Interviewer: The target is a bacterial DUF5655 domain-containing protein, or possibly one domain of it: MAGRECYHCKQWVEEGEAHDCWTTTEAALTADLSEDLQDAWERLRETAASFGEQRIYASHKSIMFSRKSCYFFVRPKKSFLEVCVFLGRALKAPQVRRIDRASKSKLVHIIRIRHRDEVEAPITDWLQEAYELSNVLATNADTKRAATKPKLRPKKKRSAKAAQRPTTRKVKRR

The starting design is a 76-residue minibinder: SEEEIRELRRVVRRMKREIRRLAKKYAAAGLVDYEDVYPGIFFYVERLNMAESRREVERILREFRRYLEEKEREAQ

Where do they meet?

Designer: The binder's second helix lies across target strands bearing M64, F73 and F86, with K106, R75 and K77 nearby. Its third helix reaches the target's loop residues W22 and H60. Every structure and outcome here is a model's prediction, plausible but untested by experiment.

Interviewer: Characterise the predicted effect of E35D with Y38L.

Designer: Impaired binding. On the binder's second helix, E35 forms a salt bridge with target K106, while Y38 rests against target F73, F86 and V108. Both side chains get shorter, and the mutant has no reliable placement, so I can't apportion the blame.

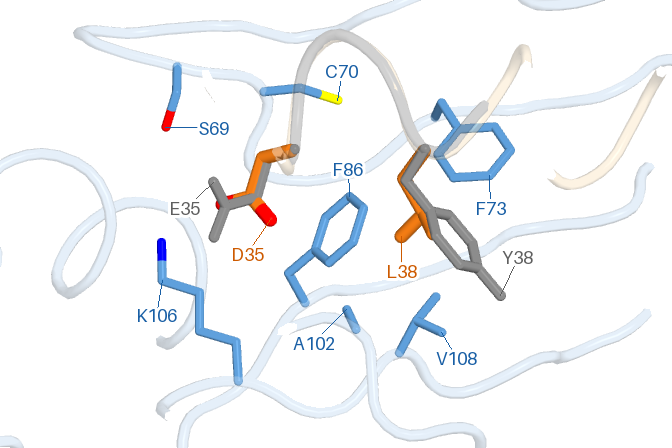
E35D and Y38L near target F73, F86 and K106, with old side chains gray, new ones orange and target residues blue. Each close-up shows one of several predicted models, with close polar atoms joined by dashes; some don't hold up in repeat predictions, and the text doesn't count them.

Interviewer: True or false: P39S with Y67F should favor binding.

Designer: False; they are predicted to disfavor it. Binder P39 sits against target M64 and F73, and Y67 against target W22 and H60. Serine brings polarity to a greasy patch and phenylalanine lacks tyrosine's hydroxyl. Either might explain why the docking becomes uncertain.

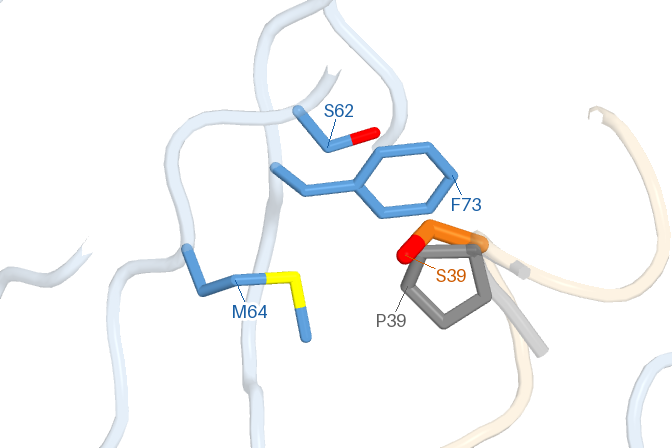
P39S beside target S62, M64 and F73.

Interviewer: Is predicted binding worse or better with E46D?

Designer: Neither; it is about level. E46, on the second helix, pairs with target R75 and K77. The shorter aspartate appears in a different pose, hydrogen bonding to target Y57, S66 and C70. The tie therefore compares different arrangements, and the baseline keeps glutamate.

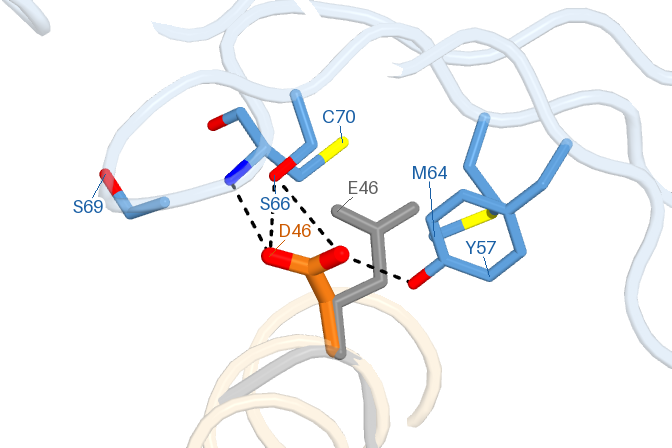
E46D with target Y57, S66 and C70.

Interviewer: If the binder carried D33N and E70R, would you expect stronger binding?

Designer: Yes, and this mutant becomes the baseline. In the loop before the second helix, N33 keeps aspartate's contact with target S69 and adds a hydrogen bond to the target's K68 backbone. On the third helix, position 70 trades contact with target W22 for a glancing approach to D20, whose charge should suit arginine. The pose shifts, bringing binder F42 against target F73. Either change could be responsible.

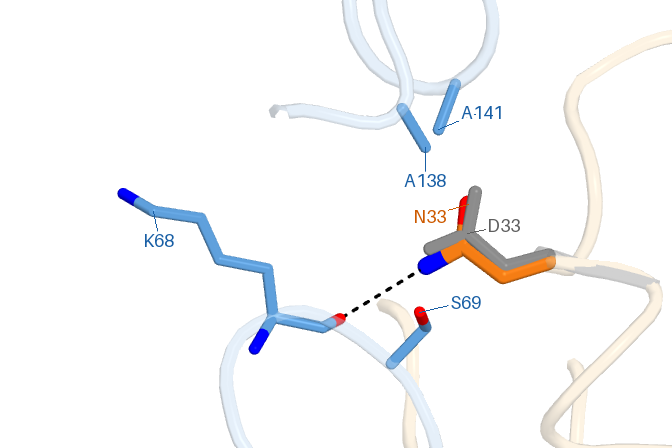
D33N beside target K68 and S69.

Interviewer: Can a mutant with K24R and Y38L out-bind the baseline in the model?

Designer: Yes, it can, and both changes stay. On the first helix, R24 hydrogen bonds to the target's R101 backbone, where lysine had no lasting contact. L38 loses target A102 but keeps F73, F86 and V108, so leucine seems adequate for that hydrophobic patch. As the binder shifts, its F42 also reaches target C84 and I110. The credit can't be divided.

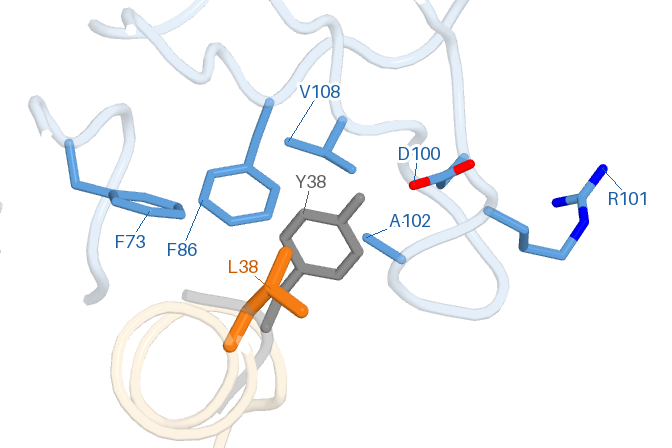
Y38L among target F73, F86 and V108.

Interviewer: True or false: P39V with F43G strengthens predicted binding.

Designer: False; it gets much weaker, with no dependable pose. Valine replaces the compact proline ring against target M64 and F73. Glycine removes the aromatic side chain lying on target H60 and K61, and may also loosen the helix.

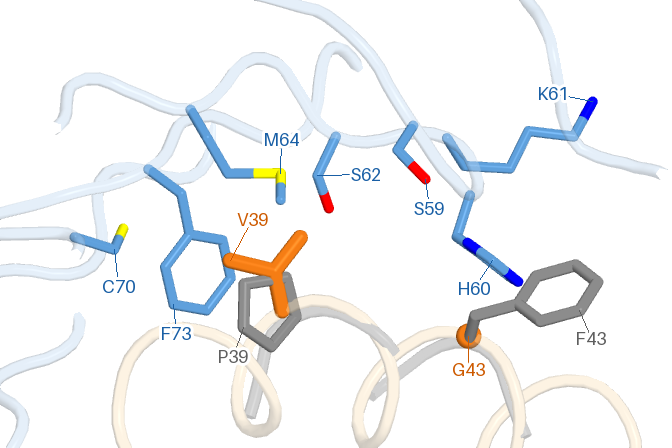
P39V and F43G near target H60, K61, M64 and F73.

Interviewer: How would you characterise F42L with S53D?

Designer: Binding is predicted to suffer. Binder F42 spans target F73, R75, C84 and I110, whereas leucine reaches only F73 and R75. Loop position 53 stays clear of the target either way. The lost coverage is the likelier cause, though that isn't tested separately.

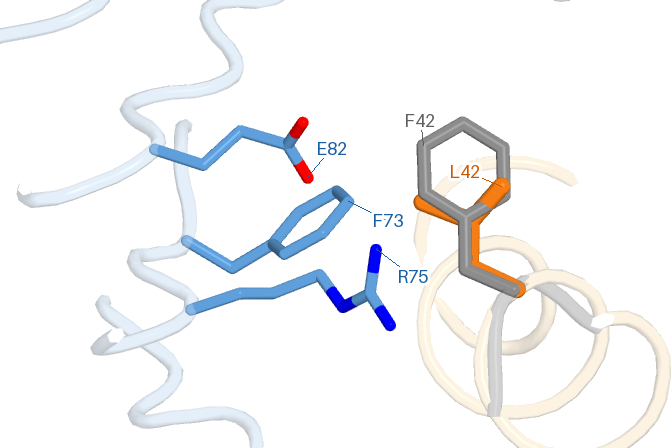
F42L beside target F73, R75 and E82.

Interviewer: True or false: R66L would favor binding in the model.

Designer: True, and it joins the baseline. On the third helix, arginine has no steady partner, but leucine settles against target Q11. The pose shifts and binder R24 loses its hydrogen bond, so the gain may reflect overall seating as much as the new contact.

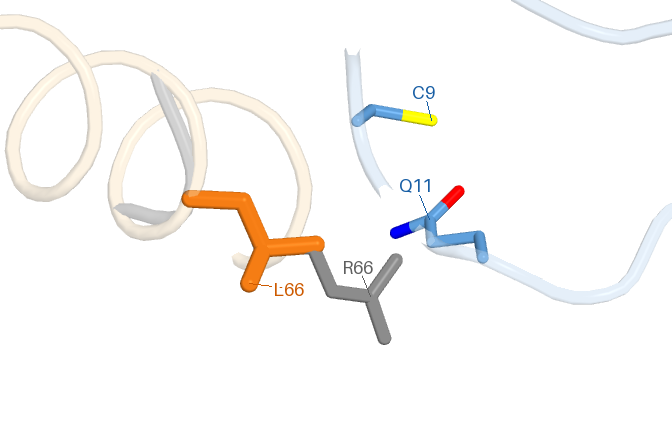
R66L near target C9 and Q11.

Interviewer: Is predicted binding worse or better with A27M and L66R?

Designer: Far worse, and no convincing complex emerges. Restoring arginine removes the leucine that meets target Q11, but earlier designs dock with R66. That casts suspicion on the bulkier methionine in the first helix, where A27 has no steady target contact.

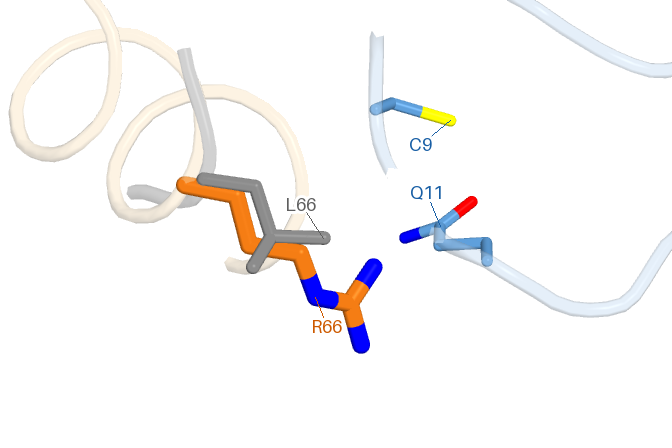
L66R near target C9 and Q11.

Interviewer: If the binder carried V32A and P39A, should binding get stronger?

Designer: No, it is predicted to weaken sharply, leaving the pose unresolved. V32 is a loop residue that may support the binder's own fold. Replacing P39 again disturbs the contact with target M64 and F73. Proline looks valuable, but each replacement comes with another change.

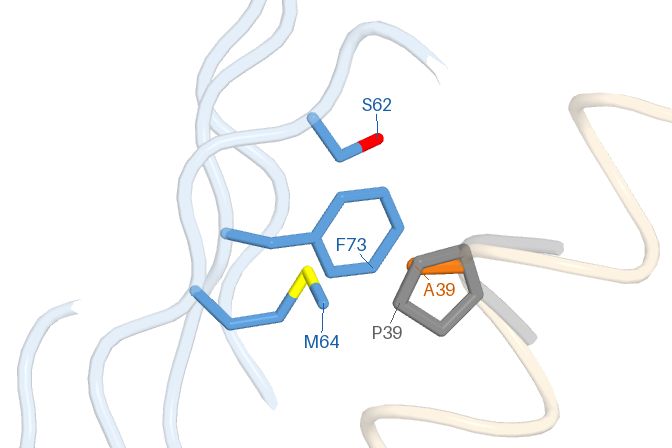
P39A beside target S62, M64 and F73.

Interviewer: Can the G40A mutant beat the baseline?

Designer: Yes, it is predicted to bind better, and it is carried forward. Glycine has no steady contact, while alanine's methyl meets target H60 and probably steadies the second helix. With the shift, binder R70 forms a salt bridge with target D20, although binder Y44 loses its hydrogen bond to H60.

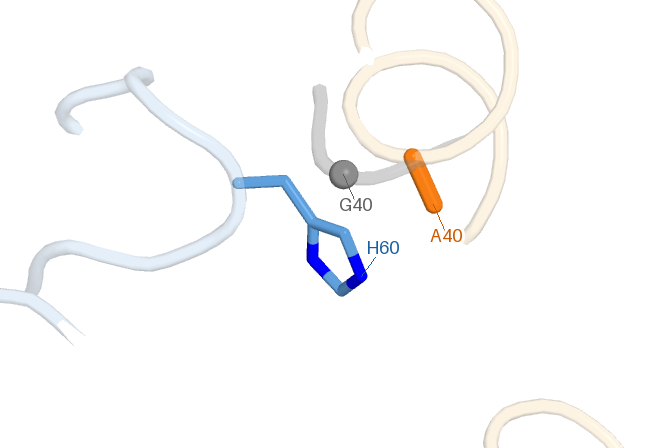
G40A beside target H60.

Interviewer: True or false: E35D alone strengthens modelled binding.

Designer: False; it is far weaker, with no trustworthy pose. E35 touches target C70 and F86, hydrogen bonds to S103 and pairs with K106. Aspartate keeps the charge but is one carbon shorter, so reach appears essential. This change may also account for the first mutant's decline.

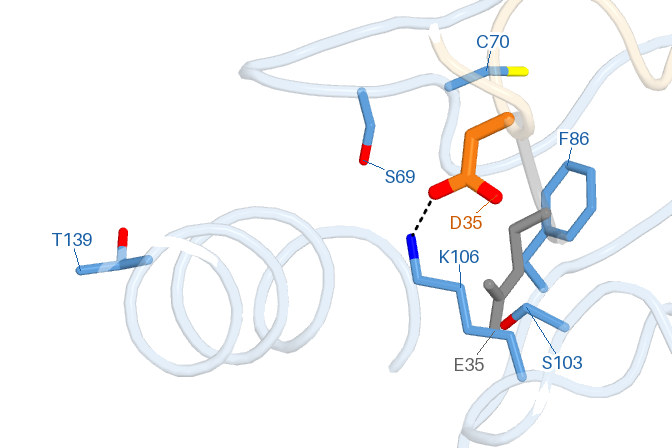
E35D among target C70, F86, S103 and K106.

Interviewer: Characterise the outcome for Y26F with L31Y.

Designer: Predicted binding is essentially unchanged, so the baseline stands. These positions, in the first helix and following loop, have no steady target contact before or after. Binder R47 gains a hydrogen bond to target H8, with no evident benefit.

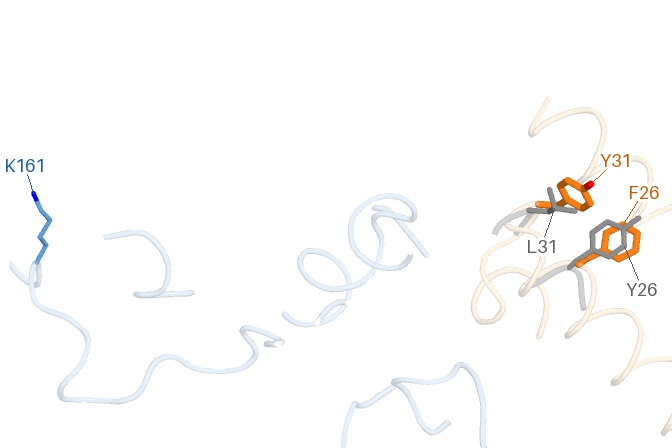
Y26F and L31Y with target K161.

Interviewer: True or false: G30W should favor binding.

Designer: False; it is predicted to disfavor binding strongly, and the placement becomes unreliable. G30 has no steady target contact, so contacts don't explain this. Perhaps the binder's loop needs a backbone turn that glycine makes easily.

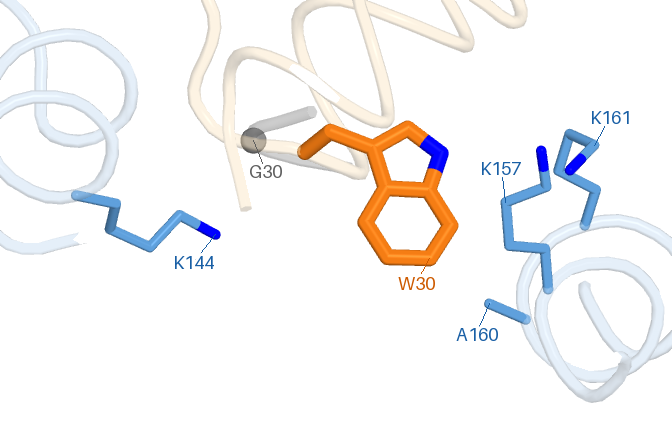
G30W with target K144, K157, A160 and K161.

Interviewer: Is predicted binding worse or better with D36N?

Designer: Worse. On the second helix, asparagine keeps aspartate's contact with target S69 and its hydrogen bond to the C70 backbone. But the pose shifts, separating binder N33 from target S69 and binder R70 from target D20. The negative charge may help position the binder on this lysine-rich surface.

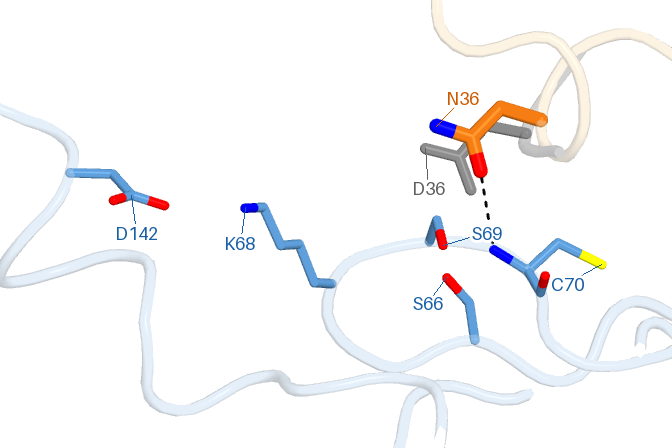
D36N beside target K68, S69 and C70.

Interviewer: Which design comes out best?

Designer: The one carrying K24R, D33N, Y38L, G40A, R66L and E70R: SEEEIRELRRVVRRMKREIRRLARKYAAAGLVNYEDVLPAIFFYVERLNMAESRREVERILREFRLYLERKEREAQ

It is predicted to bind far better than the start, with a confidently modelled interface.

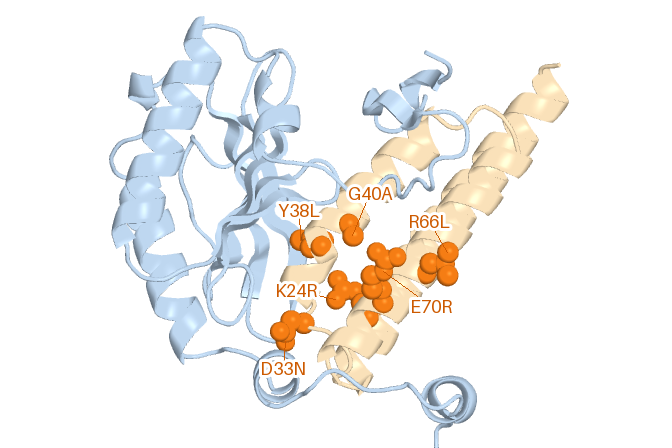
The final complex, with the target pale blue, the binder pale orange and side chains that differ from the start as orange spheres.

Interviewer: What does this target want from a binder?

Designer: The predictions favor a hydrophobic face on the second helix: L38 against target F73, F86 and V108, P39 against M64 and F73, and aromatic F42 and F43 reaching I110 and H60 respectively. A small alanine suits position 40. Around that face they favor acidic side chains, with full-length E35 for target K106 and D36 at the S69 loop, while E46 meets R75 and K77.

At the edges, the best design offers R24 and N33 near the target's R101 and S69, and Y67 and R70 to its W22 and D20. Leucine is preferred at 66, although its Q11 contact doesn't persist in the final model.

The predictions argue against shortening E35, neutralising D36 or putting tryptophan at 30. Less certainly, because those changes come in pairs, they discourage replacing P39, shrinking F42 or F43, and enlarging A27.